Substitutions in a nanobody against a Bacillus phage protein

The starting design was a 121-residue nanobody (VHH), modelled with its three CDR loops and part of its framework against a Bacillus phage protein. All structures and effects below were computed, and none was confirmed by experiment. Residues are numbered sequentially along each chain, not by an antibody scheme.

Target: MQIFYYDEKFKYQGEDVIDYDELPKNATDVRPQEGLYLPEYDEKKRVWFESASKEYIESLQPKPQPSKIEIMEKEIAELYYLLAVGGESS

Starting design: QVQLVESGGGLVQAGGSLRLSCAASGFTVKEHVVAWYRQAPGKEREWVAAIRGINDSTRYADSVKGRFTISRDNAKNTVYLQMNSLKPEDTAVYYCNVDLPEPGGYIEEYWGQGTQVTVSA

Backbone model:
Amino acid sequence: MQIFYYDEKFKYQGEDVIDYDELPKNATDVRPQEGLYLPEYDEKKRVWFESASKEYIESLQPKPQPSKIEIMEKEIAELYYLLAVGGESS
Amino acid sequence: QVQLVESGGGLVQAGGSLRLSCAASGFTVKEHVVAWYRQAPGKEREWVAAIRGINDSTRYADSVKGRFTISRDNAKNTVYLQMNSLKPEDTAVYYCNVDLPEPGGYIEEYWGQGTQVTVSA
Repeated sequence: MQIFYYDEKFKYQGEDVIDYDELPKNATDVRPQEGLYLPEYDEKKRVWFESASKEYIESLQPKPQPSKIEIMEKEIAELYYLLAVGGESS
Repeated sequence: QVQLVESGGGLVQAGGSLRLSCAASGFTVKEHVVAWYRQAPGKEREWVAAIRGINDSTRYADSVKGRFTISRDNAKNTVYLQMNSLKPEDTAVYYCNVDLPEPGGYIEEYWGQGTQVTVSA
């Protein structure tokens, strides 16, 4: 059977395949869904969930230096926005 | 940069109380699992307590259950370990820990420097 280990904090620790039907200590037969950055297991609900905050996950995304073209495109878009907002004077 | 700094350790008589602090930076303690571990001389590091970010639930090792309380102050980004009814067996270096994802898809364990707790008979 396929099993998934967790630690004392219920954090994912790896997977294994065993030949018997008894779960080892700190293991579950529930597979973590894809897309979890820091999978944490809820023993009561028998689900894995994301325990890393959205803000922390977003901070991991590399922000490559924008190319000169990308900088110019942003500046042009900001100018169009300012023209649209400034032209709507009331 | 993620950093954990423990403080509040010291010498205390058996039956006494002590509160440890773990000041965190580079992440928010409100939203992550923060744990305390301890290591006595000649022994392996052992888990003591954890507080979950998502629902504030707490967990304790059997050896400290009922005597220790983990809590946090989100405004100070700090986690505490209140240790009551201390025994000489609680003598150890206490470490604060958080696990966080890193660029490249792996999980990094962050540890503080540790704070010494010594409980005299």

The binder surrounded target K9 with V33, A35, Y37, N97 and D99, while its R52 formed a salt bridge with target E40. In CDR3, L100 and P101 rested on Y56 of a target helix. This design was the first template, the best design so far, against which a mutant was judged.

Provided L to N at position 100 was present, the binder's predicted hold on the target loosened. The CDR3 leucine had packed against target Y56, a contact that a polar amide may suit less well. The mutant could not be placed reliably.

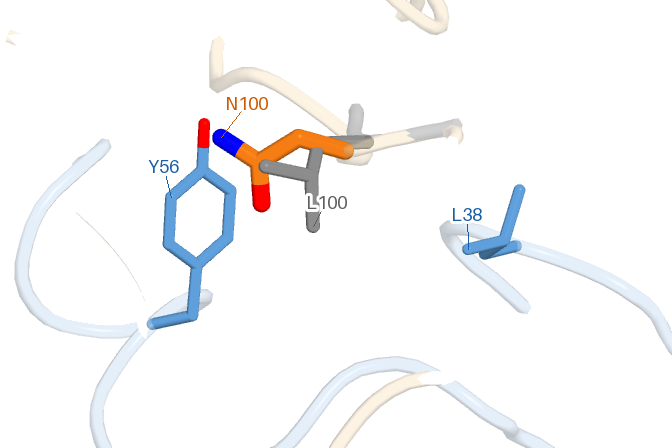
L to N at position 100 near target L38 and Y56, overlaid on the template pose, with the old side chain gray, the new one orange and target residues blue. These views use one predicted model apiece and draw its polar contacts as dashes; some don't hold up in repeat predictions, and the text doesn't count them.

Carrying E to G at position 31, the binder was predicted to bind more strongly than the template. The CDR1 glutamate had hydrogen-bonded to target S53 but lay near target E55. Glycine only grazed target S51 and S53, so relief of charge repulsion may have outweighed the lost bond. Binder R59 also gained a hydrogen bond to the target E8 backbone. This mutant became the template.

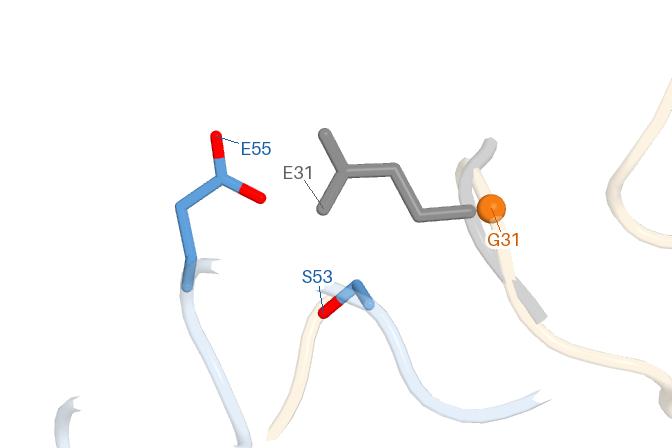
E to G at position 31, with target S53 and E55.

The predicted effect of I to V at position 107 was neutral. Both side chains packed on target L38, suggesting that the extra carbon of isoleucine was dispensable. The template was retained.

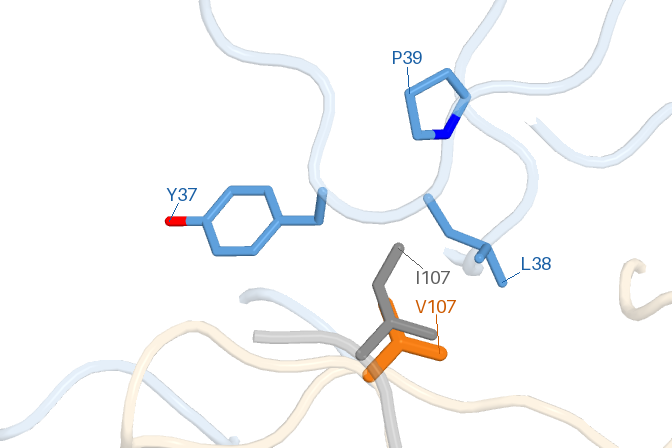
I to V at position 107, with target Y37, L38 and P39.

With R to K at position 52, R to H at 59 and N to R at 97 in place, predicted binding fell sharply, and no reliable pose emerged. In the template, both CDR2 arginines had packed on target F10 and hydrogen-bonded to the target backbone. N97 had bonded to target K9, which an arginine might instead repel.

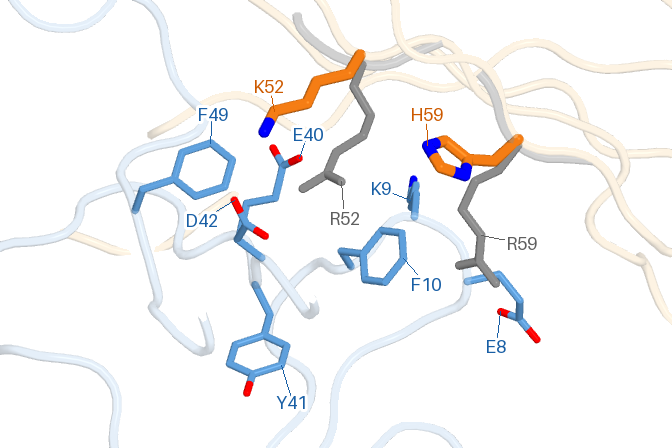
The substitutions at 52 and 59 on the template pose, near target E8, F10 and E40.

Where F to R at position 27, V to L at 33, R to Y at 52 and I to T at 107 were made, predicted affinity slipped. The original residues had contacted target Y56, K9 and K11, E40, and L38, respectively. Tyrosine could not supply the salt bridge to E40, but the mutant's pose was too uncertain to assign a cause.

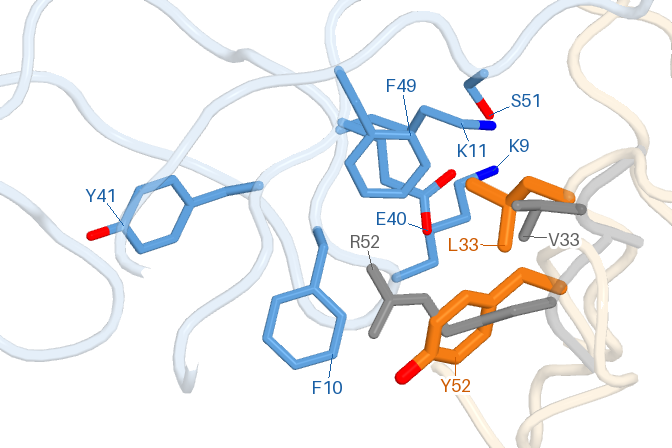
The substitutions at 52 and 33 on the template pose, near target K9, F10 and E40.

The binder bearing V to T at position 33, R to G at 59, N to L at 97 and L to S at 100 greatly underperformed the template in prediction. It had no dependable pose. Leucine could not keep the hydrogen bond to target K9, and glycine left no side chain to cover target F10.

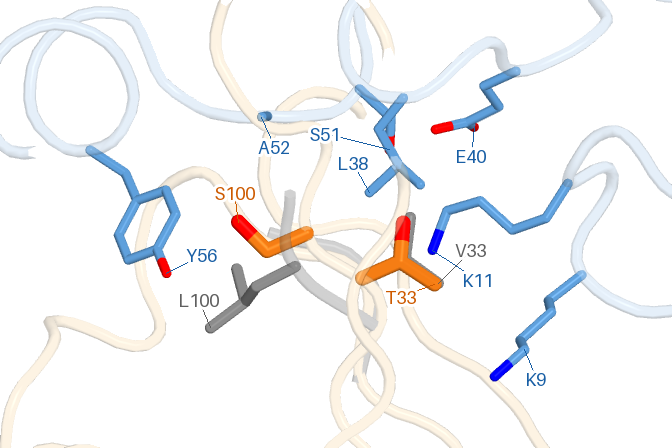
The substitutions at 33 and 100 on the template pose, near target K9, K11 and Y56.

Provided L to I at position 100 was present, the modelled hold loosened greatly, with no reliable placement. Isoleucine is as hydrophobic as leucine but branches nearer the backbone, which may have disturbed the fit against target Y56 in this template's pose.

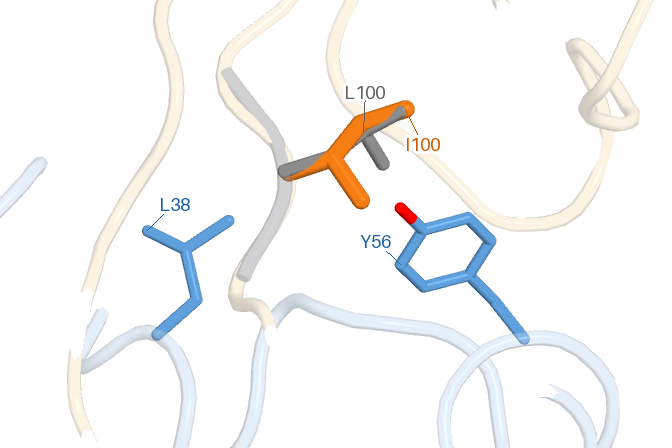
L to I at position 100 on the template pose, near target L38 and Y56.

Carrying G to I at position 53, S to N at 57 and L to I at 100, the binder was expected to be weaker than the template, and its pose was unresolved. Neither CDR2 position had made steady contact. The substitution at 100 could have accounted for the decline, although it had cost more alone.

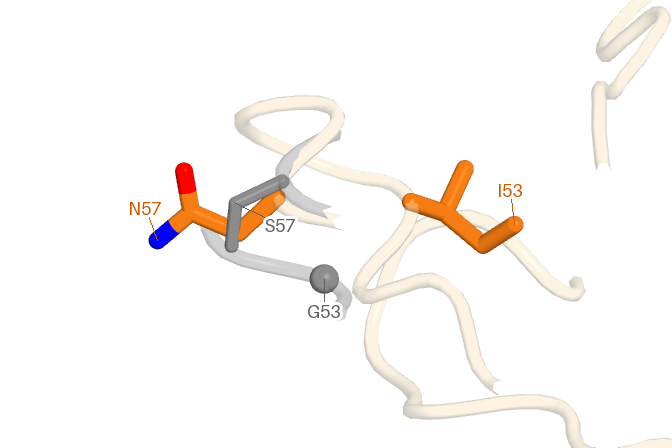
The substitutions at 57 and 53 on the template pose, with no target residue close enough to draw.

The predicted effect of R to N at position 52 was a large reduction. Arginine had packed on target F10, paired with E40 and hydrogen-bonded to the Y41 backbone. The shorter, neutral asparagine gave no trustworthy pose, suggesting that this site needed reach, positive charge or both.

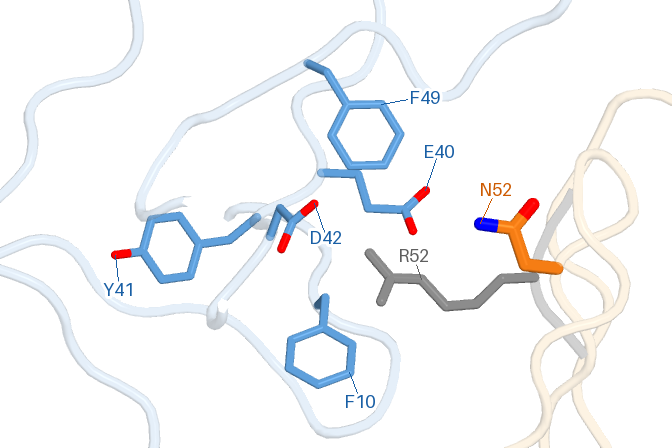
R to N at position 52 on the template pose, near target F10, E40 and Y41.

With R to L at position 52, R to K at 59 and L to A at 100 in place, computed binding fell steeply and the pose was undetermined. Leucine offered no charge for target E40, lysine lacked arginine's flat face for target F10, and alanine had little reach toward target Y56.

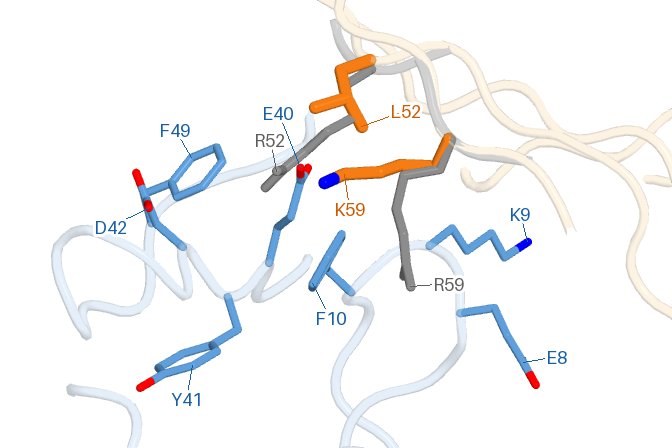
The substitutions at 52 and 59 on the template pose, near target E8, F10 and E40.

Where F to M at position 27, D to F at 99 and P to Q at 101 were made, predicted affinity dropped markedly, leaving no credible pose. Binder D99 had formed a salt bridge with target K9, and P101 had nestled among target Y37, L38, A52, Y56 and L60. Losing either the charge or the rigid ring could have been costly.

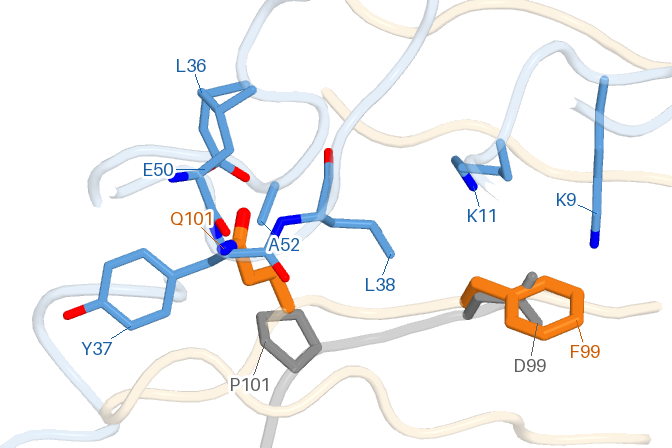
The substitutions at 101 and 99 on the template pose, near target K9, Y37 and L38.

The binder bearing A to P at position 50, S to E at 57 and I to V at 107 was predicted to outperform the template, and replaced it. Proline packed on target K9, which alanine had only brushed. E57 made no steady contact, valine stayed on target L38, and binder R59 traded its bond to the target E8 backbone for a salt bridge with target E43. Since the valine had been neutral alone, the gain plausibly came from CDR2.

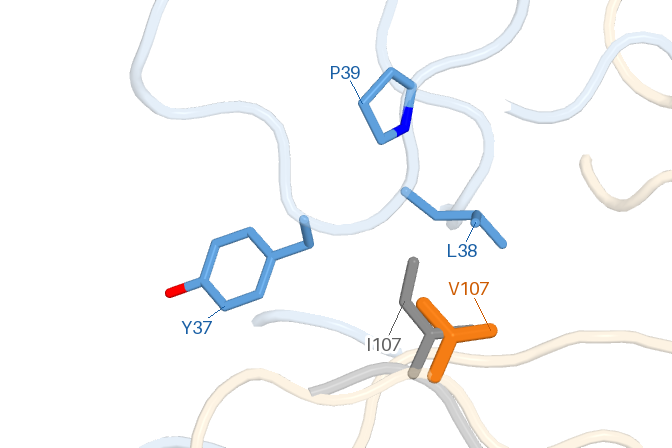
I to V at position 107, with target Y37, L38 and P39.

Provided V to I at position 29, L to I at 100 and E to K at 102 were present, predicted binding held level. Position 29 stayed out of contact, while positions 100 and 102 lost their packing and hydrogen bond, respectively, with target Y56. The binder shifted, releasing H32 from target A52 and S53 but gaining contacts with target E8 and K9, which may have compensated. The template was kept.

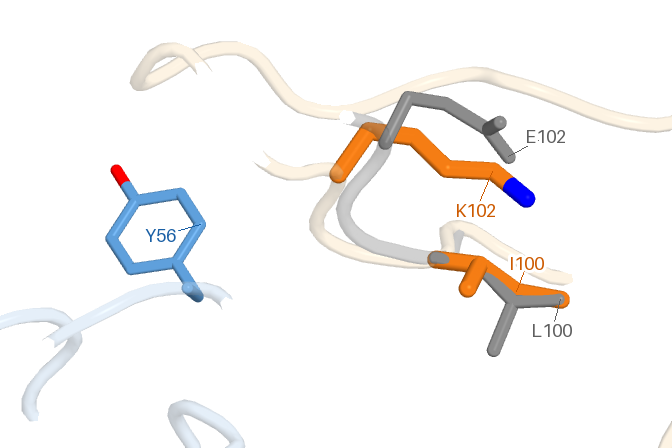
The substitutions at 102 and 100 near target Y56, with the template overlaid on the new pose.

Carrying G to Y at position 26, V to F at 33, I to T at 54 and D to Y at 99, the binder was predicted to be far weaker and could not be placed with confidence. Tyrosine at 99 removed the acidic partner of target K9, and phenylalanine may have crowded the space beside target K11. Threonine offered less nonpolar surface to target F49.

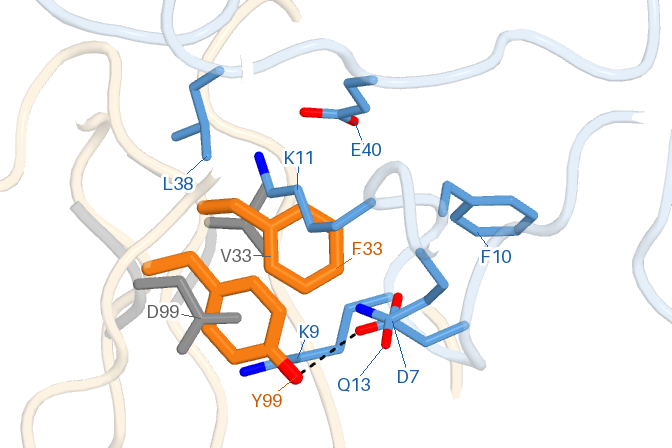
The substitutions at 33 and 99, with target D7, K9 and K11.

The computed effect of G to S at position 31, P to L at 50, N to Y at 97 and P to K at 101 was a large reduction, with an uncertain pose. Larger residues replaced P50 and N97 beside target K9, and a charge replaced the proline packed on target Y56 and L60. Their individual effects could not be separated.

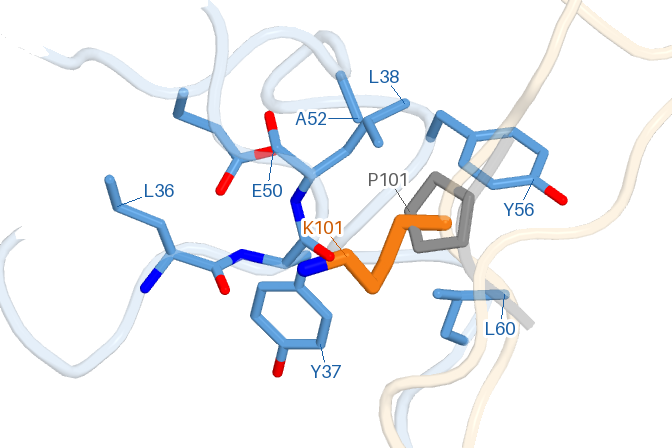
P to K at position 101 on the template pose, near target Y37, Y56 and L60.

With G to I at position 31, V to T at 33, P to A at 50 and E to T at 102 in place, predicted binding fell. I31 packed on target S53 and T33 hydrogen-bonded to target E40. These gains apparently did not offset reduced packing on target K9 by binder positions 50 and 37, or the lost bond from 102 to target Y56.

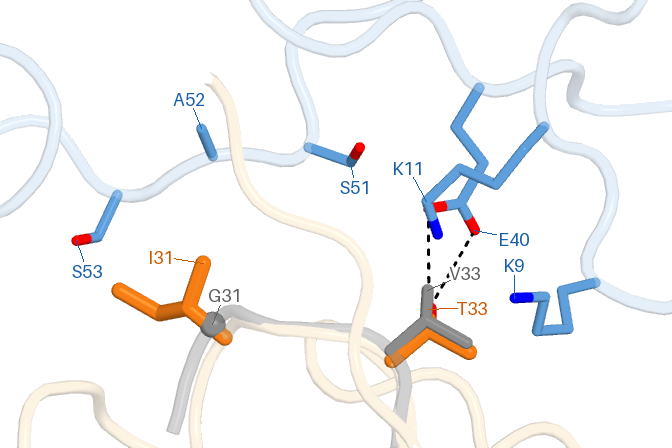
The substitutions at 33 and 31, with target K9, E40 and S53.

Where K to S at position 30, G to V at 53, I to R at 54 and E to K at 102 were made, predicted affinity climbed, giving a new template. Positions 30 and 53 made no steady contact, R54 kept the packing on target F49, and K102 only skimmed target Y56. As in the earlier K102 mutant, the binder shifted and H32 let go of target A52 and S53. New contacts from binder V33, Y37 and R52 to target K9, E8 and E40, respectively, may explain the gain.

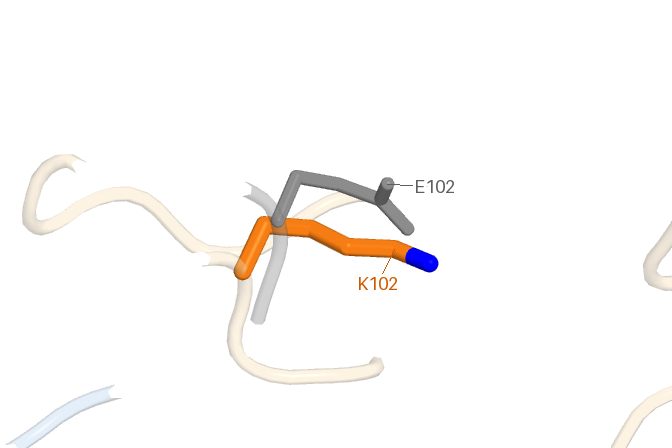
E to K at position 102, with the previous template overlaid on the new pose and no target residue close enough to draw.

The binder bearing R to S at position 52, E to V at 57, R to Q at 59 and P to R at 101 was predicted to fall far short of the template, and had no reliable pose. After the shift, binder R52, E57 and R59 had all packed on target F10 and hydrogen-bonded to nearby target backbone. Shorter replacements probably dismantled this network, while arginine at 101 put a charge by target L38 and Y56.

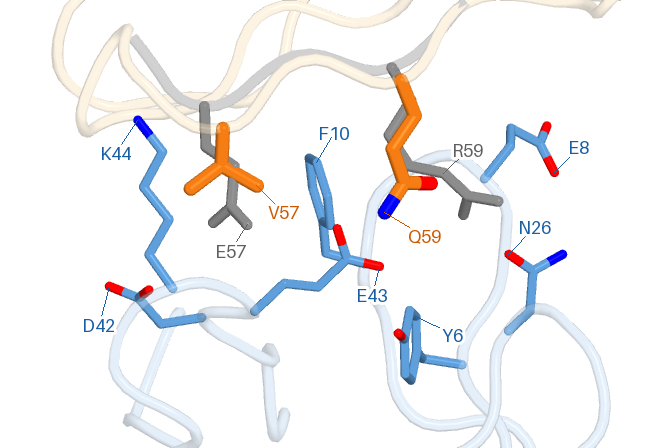
The substitutions at 57 and 59 on the template pose, near target F10, N26 and E43.

Provided V to I at position 29, V to M at 34, L to I at 100 and E to P at 108 were present, the predicted hold tightened, and the mutant became the template. None of these positions made steady contact before or after. Binder V33 gained packing on target F10, but contacts otherwise left the gain unexplained. Position 100 had already left target Y56, perhaps explaining why isoleucine was tolerated.

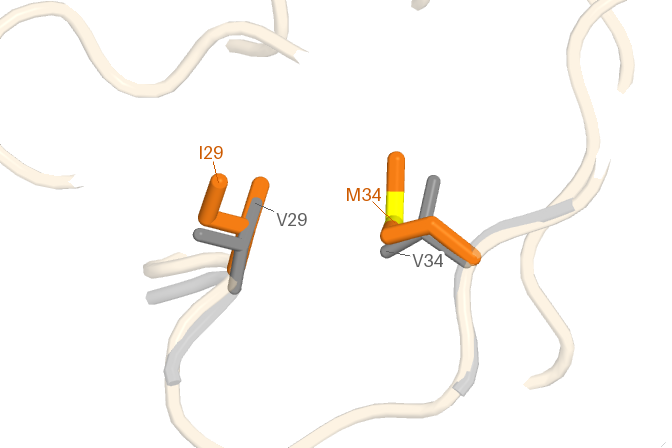
The substitutions at 29 and 34, with no target residue close enough to draw.

This last template was the best design overall. It was predicted to bind far better than the starting design, with moderate confidence in its interface.

Final design: QVQLVESGGGLVQAGGSLRLSCAASGFTISGHVMAWYRQAPGKEREWVAPIRVRNDETRYADSVKGRFTISRDNAKNTVYLQMNSLKPEDTAVYYCNVDIPKPGGYVPEYWGQGTQVTVSA

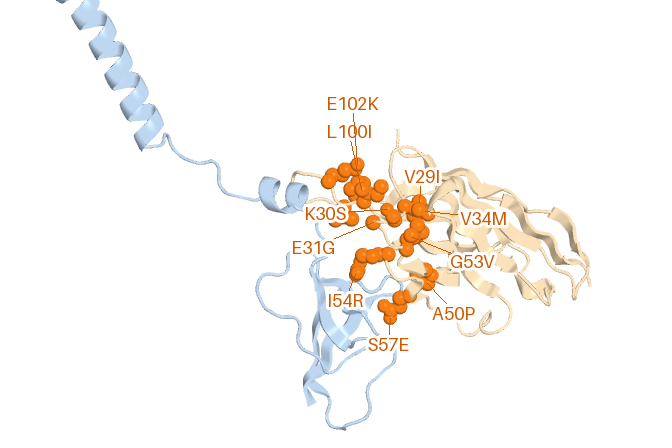
The final complex, with the target pale blue, the binder pale orange and side chains that differ from the start as orange spheres.

The predictions favored a binder centred on target E8, K9 and F10. Compact residues at binder positions 33, 35 and 50 packed on K9, N97 and D99 supplied its hydrogen bond and salt bridge, and framework Y37 and W47 covered E8. Arginines at 52 and 59 lay on F10 and paired with target E40 and E43, while P101 gave a nonpolar contact with target L38 and Y56. Of these positions, only 52 was tested alone, so the evidence for the others rests on contacts and combined substitutions.

The predictions disfavored replacing R52, and every mutant that altered binder R59, N97, D99 or P101 also fared much worse. Glycine was preferred to glutamate at 31, near target E55, although binder E57 was tolerated beside other acidic residues. Position 100 favored leucine in the early pose against target Y56, and accepted isoleucine once the binder had shifted.